# Mutating a helical minibinder against a bacterial HEPN domain protein

The binder covers a mostly helical face of a bacterial RiboL-PSP-HEPN domain-containing protein. Aromatic and aliphatic side chains run along this surface, with charged residues around its edges. The minibinder, 78 residues long, lays two helices across it.

Target sequence: MDAAFSRAPDHSADIELQADFAKYLCVLTSGYLESALCALLLGYAQARCAPEVASFIEKQLGPWTNPKAEKIIDLFGAFSQSWRDNLTAYLVDQRKDSVNSLVALRHKIAHGESVGTSLSQIRSHYRTVNEVIEHIAGLVDP

Starting binder: NEFEKYEEAFEEVVEIFAEMVKTLIKLVKRAFKKSGSSGSKKDEKKLIKKVISWFISRSEELKDFFEYALEFLEKEEQ

In silico complex, binder last:
Amino acid sequence: MDAAFSRAPDHSADIELQADFAKYLCVLTSGYLESALCALLLGYAQARCAPEVASFIEKQLGPWTNPKAEKIIDLFGAFSQSWRDNLTAYLVDQRKDSVNSLVALRHKIAHGESVGTSLSQIRSHYRTVNEVIEHIAGLVDP
Amino acid sequence: NEFEKYEEAFEEVVEIFAEMVKTLIKLVKRAFKKSGSSGSKKDEKKLIKKVISWFISRSEELKDFFEYALEFLEKEEQ
């Protein structure tokens, strides 16, 4: 998974190209986080709920975006207090800051605002996003 | 040399996108394996399609990246 990021020609790219590249990686990484978390919940619902309930959950997940740490905690916490408690303890400090920064950057891009982020910062966010997804996958499907 | 740098960036974005899609598919399959209910292959495929659709819609600005590349190529032809 991380091999694709490590192959980037970071030593040869000029500053303008790196900034554009970082912008599109930010869009991808944010969308990936959103989609993965929704996939885990929809998969959970389809495995355990009547079709009508799973369909309702799917409709609730479609518009769910911009997952700051609090929003993640609120969504998963609506399913289980145990999940809320776990994620409240997990999404702290640097992990929380990384998720929130990614979402803030994505929001700026969606509104046509300039963003000042480096390729190195986005790679760090992507690593954190993969860790968050795997943690939550283990939480909802132990 | 400008073309080469844009080509490398484009290829990397496509590779990362593909890796993310593969992981999303694995997450869906993991959910079906652990459920014990083992939904049909049809249900699994439907869920995969839904999740990929969600990812595409949430990363729609990637379309702008492709349009920018086309504009760059058109300028170089002049």

All structures and binding outcomes here come from a structure prediction model, and none from an assay. Each design mutates the incumbent, the best binder so far, and is compared with it.

## Design 1: L47F

Binder L47, in the second helix, rests against target L42 and Q46. With phenylalanine there, the design underperforms in silico. The ring reaches the same partners, but the pose shifts and binder V51 leaves target A39, so the extra bulk may be hard to accommodate. The starting binder remains the incumbent.

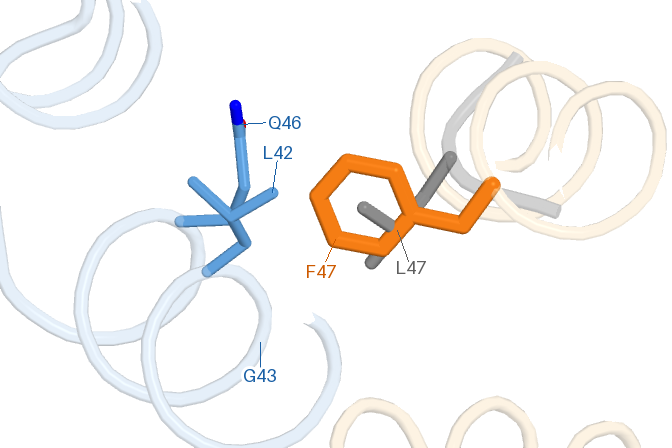
L47F beside target L42, G43 and Q46, with the old side chain gray, the new one orange and target residues blue. These views use one predicted model apiece and draw its polar contacts as dashes; only those that persist from model to model count as bonds in the text.

## Design 2: A9L and A69E

Binder A9, in the first helix, touches target F21, while binder A69, in the second, has no consistent partner. Together the mutations are predicted to stabilize the complex, and both carry forward.

The leucine covers target L17 as well as F21, plausibly burying more hydrophobic surface. The glutamate lies against target F21 and Y24 and hydrogen-bonds to the tyrosine, despite sitting near the like-charged target D20. Either mutation could account for the gain.

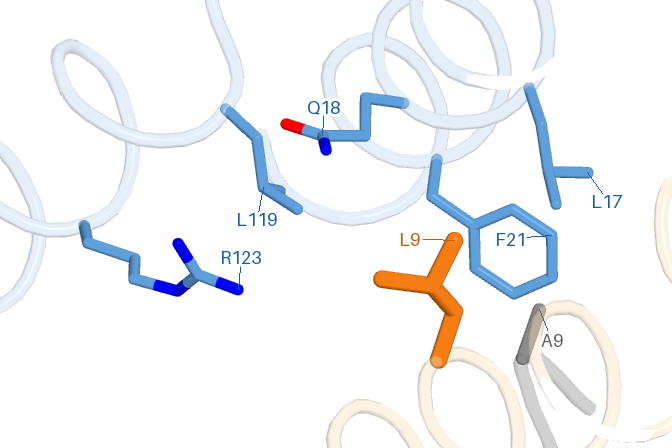
A9L among target L17, Q18, F21, L119 and R123.

## Design 3: Y6F

Binder Y6 lies on target L17 and F21. Removing its hydroxyl makes no real difference to the calculation, and the incumbent stays. Phenylalanine keeps both contacts, suggesting that the hydroxyl adds little.

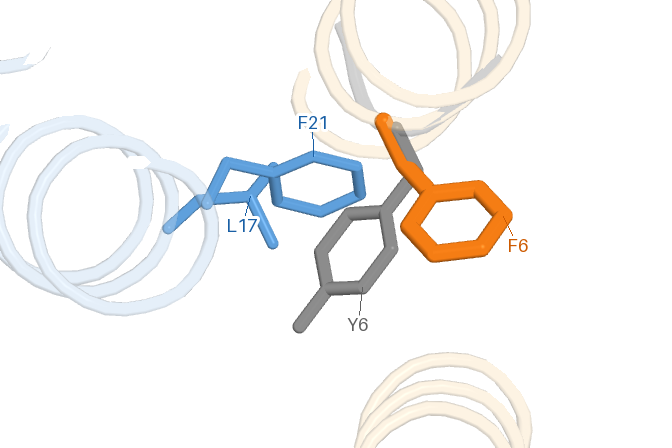
Y6F next to target L17 and F21.

## Design 4: F10W and K34I

Binder F10 touches target F21, and K34, in the binder's loop, hydrogen-bonds to the backbone of target D141 and P142. The pair performs about like the incumbent in silico and is dropped. Tryptophan adds target Y24, while isoleucine still touches D141 but cannot make those hydrogen bonds. The effects may cancel, or both may be small.

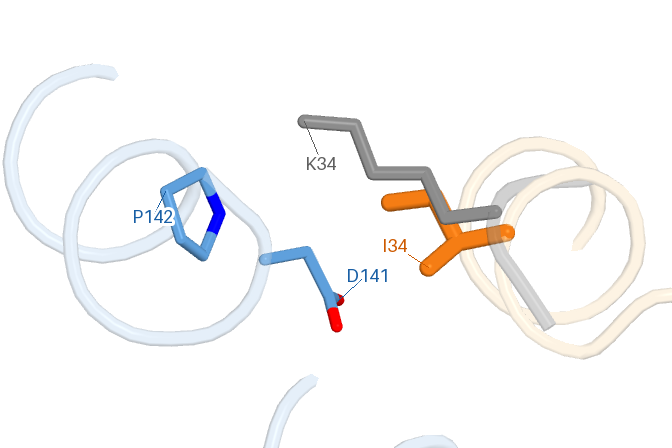
K34I near target D141 and P142.

## Design 5: K5L

Binder K5 only grazes target D14 and L17. Predicted binding is essentially unchanged with leucine, so the lysine stays. Leucine sits more firmly against both residues, but this edge of the interface may be too exposed to reward it.

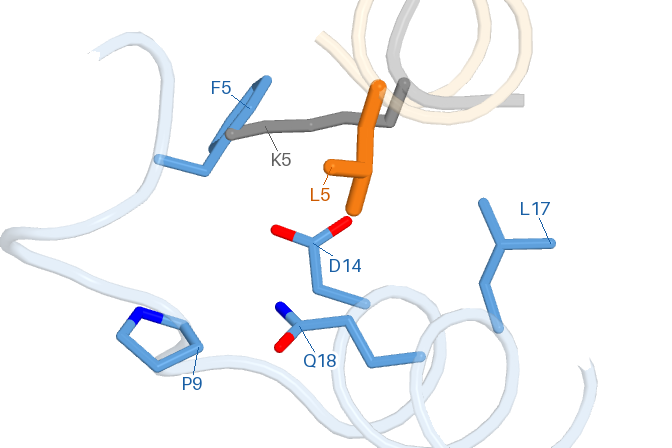
K5L with target F5, P9, D14, L17 and Q18.

## Design 6: K50H and F55H

Binder K50 forms a salt bridge with target E58, and binder F55 covers target L28, G31 and Y32. The double histidine design is expected to be a much weaker binder and is discarded.

The pose shifts, binder H50 moves to target S35 and A39, and binder H55 finds no lasting contact. Losing a charge pair and putting a polar ring on a hydrophobic patch could each be costly, and this design cannot separate them.

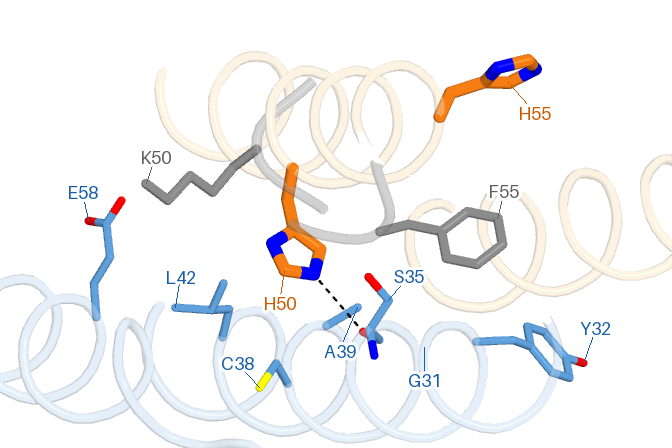
K50H and F55H with target G31, Y32, S35, C38, A39, L42 and E58.

## Design 7: I16L and L62F

Binder I16 contacts target L25 and Y126, and binder L62 contacts target Y24 and L28. The calculation has no clear preference, so the incumbent holds. Both replacements keep their partners, as seems reasonable when one hydrophobic side chain replaces another.

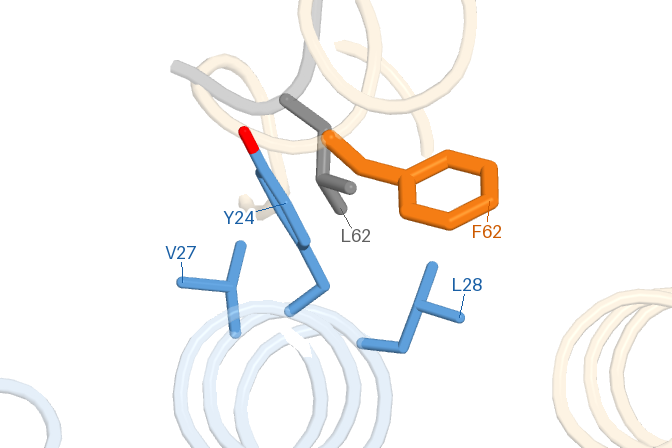
L62F against target Y24, V27 and L28.

## Design 8: Y6T

Threonine replaces the ring that binder Y6 sets on target L17 and F21. Predicted stability stays about level, and the mutation is not kept. Threonine hardly reaches either residue, so a ring here appears dispensable.

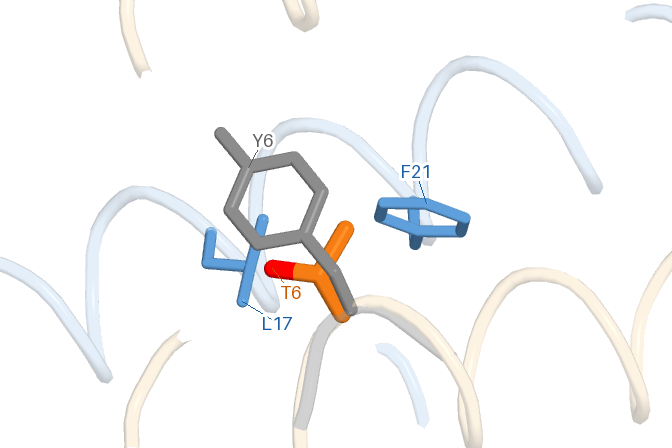
Y6T beside target L17 and F21.

## Design 9: L62F

This time binder L62, which lies on target Y24 and L28, changes alone. The design neither outperforms nor underperforms in silico, leaving the incumbent in place. The ring keeps both partners, and binder S59 and E61 gain contact with target V27, apparently to little effect.

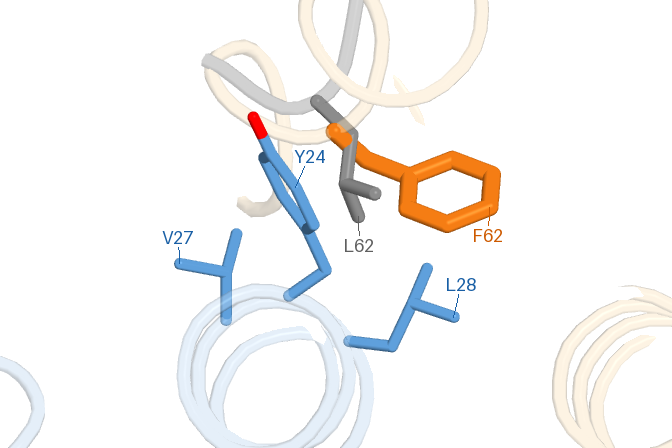
L62F alone, with target Y24, V27 and L28.

## Design 10: R30S and E69F

Binder R30 forms a salt bridge with target E134 and touches A137. Binder E69 contacts target F21 and hydrogen-bonds to Y24. Replacing both is expected to give a similarly strong binder, and neither mutation is retained.

Serine just brushes target D141, and phenylalanine has no regular partner. Neither original interaction looks essential, although a new salt bridge from binder K34 to target D141 may compensate.

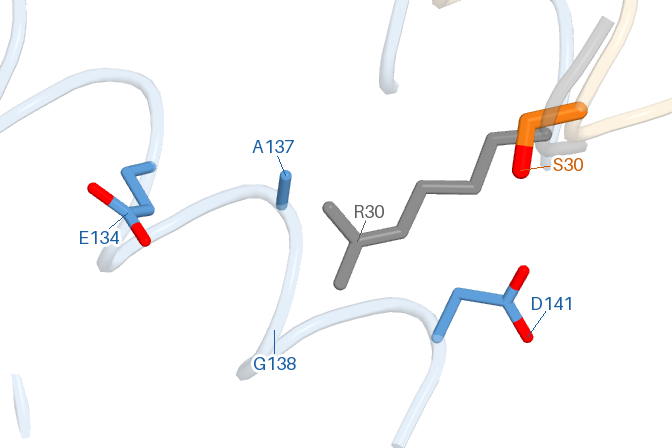
R30S near target E134, A137, G138 and D141.

## Design 11: V13W and F17W

Binder V13 touches target F21, and binder F17 touches target L28. Two tryptophans leave the predicted stability much as it was, and the incumbent stands. Binder W13 spreads over target F21, Y24, L25 and L28, while W17 stays on target L28. There seems to be room for large rings, though the wider coverage brings no net gain.

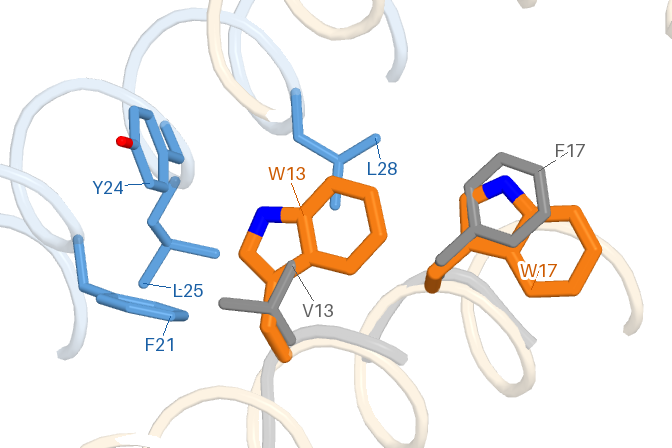
V13W and F17W over target F21, Y24, L25 and L28.

## Design 12: F10K

Binder F10 leans on target F21. Lysine is neither favored nor disfavored by the calculation and is not adopted. It still touches F21, perhaps through its hydrocarbon stem while the charge stays in solvent.

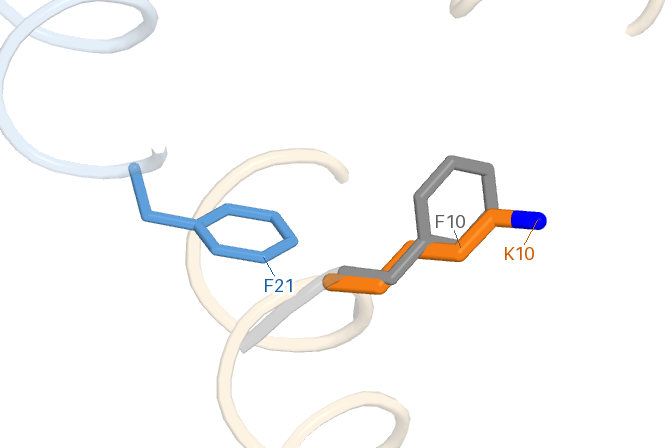
F10K next to target F21.

## Design 13: F65W

Binder F65 sits against target Y24. With tryptophan the design ties the incumbent in silico, so phenylalanine stays. The larger ring also reaches target V27 and I109, and the contacts leave unclear why that earns nothing.

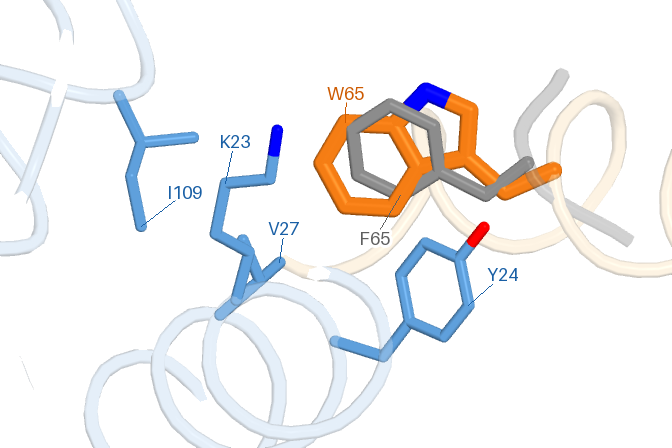
F65W with target K23, Y24, V27 and I109.

## Design 14: R58V

Binder R58 touches target G31, forms a salt bridge with E34, and hydrogen-bonds with target L61, G62, W64 and R106 through backbone atoms. Valine is predicted to destabilize the complex severely and is rejected.

The pose shifts, and valine touches only target L28. The polar network is gone, but valine's own character may matter, since a β-branched, nonpolar residue could suit this helical position poorly.

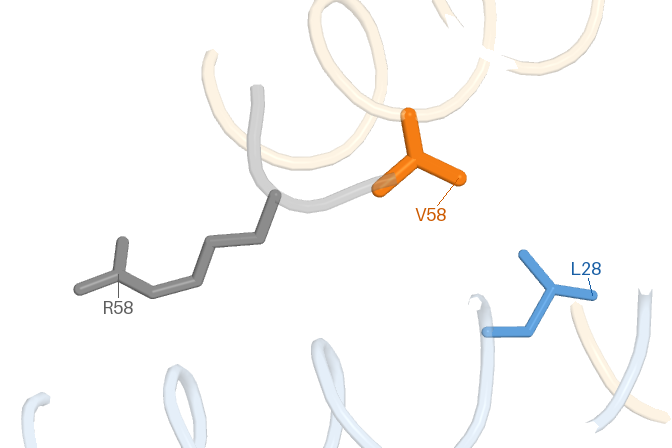
R58V near target L28, with the old binder laid onto the new pose.

## Design 15: F10Y and M20L

Binder F10 contacts target F21, while binder M20 nestles among target L28, T29, Y32 and Y126. The calculation disfavors the pair, and the incumbent remains.

Tyrosine has no dependable contact, leucine loses target T29, and binder I16 leaves target Y126. Since position 10 tolerates lysine, the loss of methionine's long, flexible reach is the likelier cause, though M20L is not tested alone.

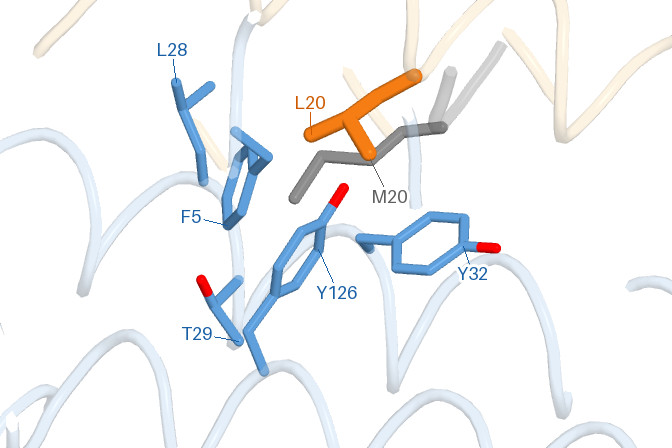
M20L among target F5, L28, T29, Y32 and Y126.

## Design 16: R58Q

Glutamine now replaces binder R58, with its salt bridge to target E34 and its backbone hydrogen bonds. This design outperforms the incumbent in silico and takes its place.

The pose shifts and glutamine touches target L28. Binder E2 gains target A13 and binder K5 gains target L17 and Q18, while binder K34 leaves target D141. The arginine network thus appears dispensable. Valine also shifts the pose and touches L28, so that contact cannot explain the opposite outcomes. Glutamine's polarity and greater helix propensity might.

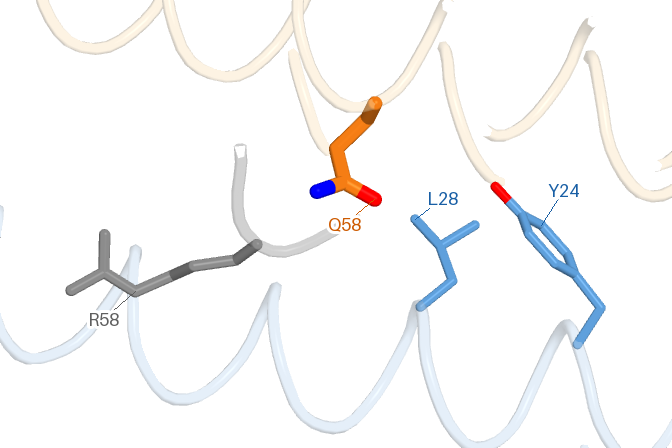
R58Q near target Y24 and L28, with the old binder laid onto the new pose.

## Design 17: F10K and T23I

In the new incumbent, binder F10 only skims target F21, and binder T23 rests on target Y32. Expected binding hardly moves, so neither mutation is kept. Each replacement repeats the old contact, which suggests little to gain from a more hydrophobic residue at 23.

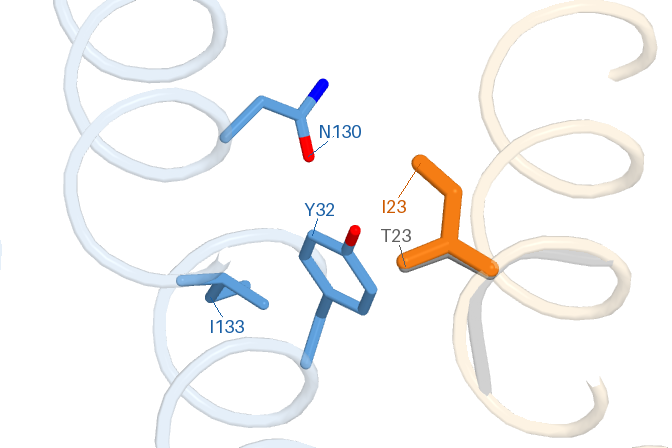
T23I with target Y32, N130 and I133.

## Design 18: K34N

Binder K34 now has no persistent target contact. The calculation is indifferent to asparagine, and the lysine stays. Asparagine just grazes target P142, consistent with a loop position that contributes little.

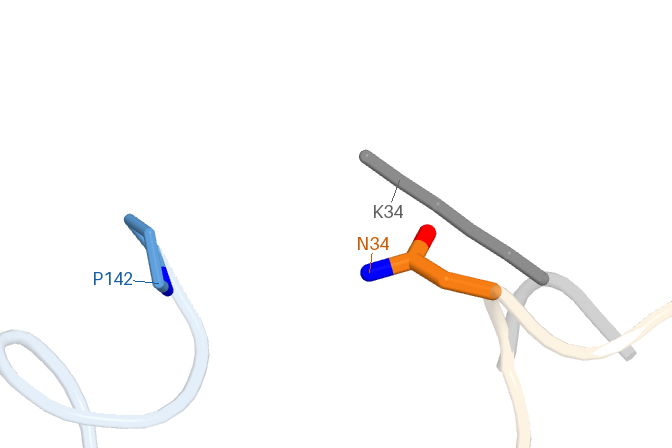
K34N near target P142.

## Design 19: V13R and F66M

Binder V13 contacts target F21 and L25, and binder F66 also touches F21. The combination is strongly disfavored by the calculation and is discarded.

Arginine lies on target F21 and Y24 but loses L25, methionine makes no stable contact, and binder Y6 also leaves F21. Position 13 accepts tryptophan in the earlier pose, so charge seems a likelier problem than size. Losing the ring at 66 could matter as much.

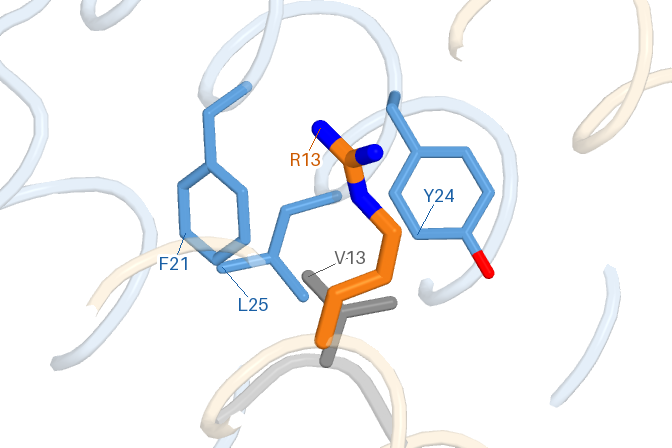
V13R against target F21, Y24 and L25.

## What the predictions favor on this target

The best design overall carries A9L, A69E and R58Q. It is expected to be a stronger binder than the start, and its interface is modelled with confidence.

Final binder: NEFEKYEELFEEVVEIFAEMVKTLIKLVKRAFKKSGSSGSKKDEKKLIKKVISWFISQSEELKDFFEYELEFLEKEEQ

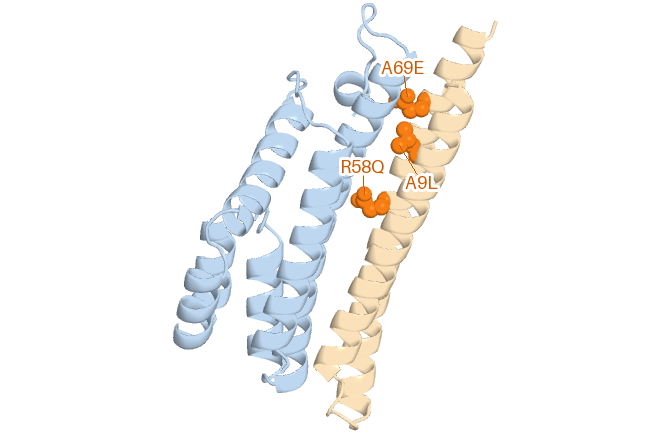
The final complex, with the target pale blue, the binder pale orange and side chains that differ from the start as orange spheres.

The predictions favor hydrophobic coverage of target L17, F21, Y24, L25, L28 and Y32. Binder L9, V13, I16, F17, M20, L24, W54, L62, F65 and F66 supply much of it, and binder L27 extends it to target A36, L40 and I133. Leucine at 9 arrives together with glutamate at 69, so the two share the credit. At 58, glutamine is favored over arginine, and valine is strongly disfavored.

Salt bridges line the rim, from binder E12, R30 and E69 to target R123, E134 and R7, and from binder K46 and K50 to target E58. Their individual value is not established. Binder positions 5, 6, 10 and 34 look tolerant, and larger rings at 13, 17, 62 and 65 bring no predicted benefit in the earlier pose.

The calculations argue against phenylalanine at 47 and against three pairs: K50H with F55H, F10Y with M20L, and V13R with F66M. The cautious reading is to keep methionine at 20, rings at 55 and 66, and lysine at 50, and to avoid charge at 13, where the binder meets the target's hydrophobic strip.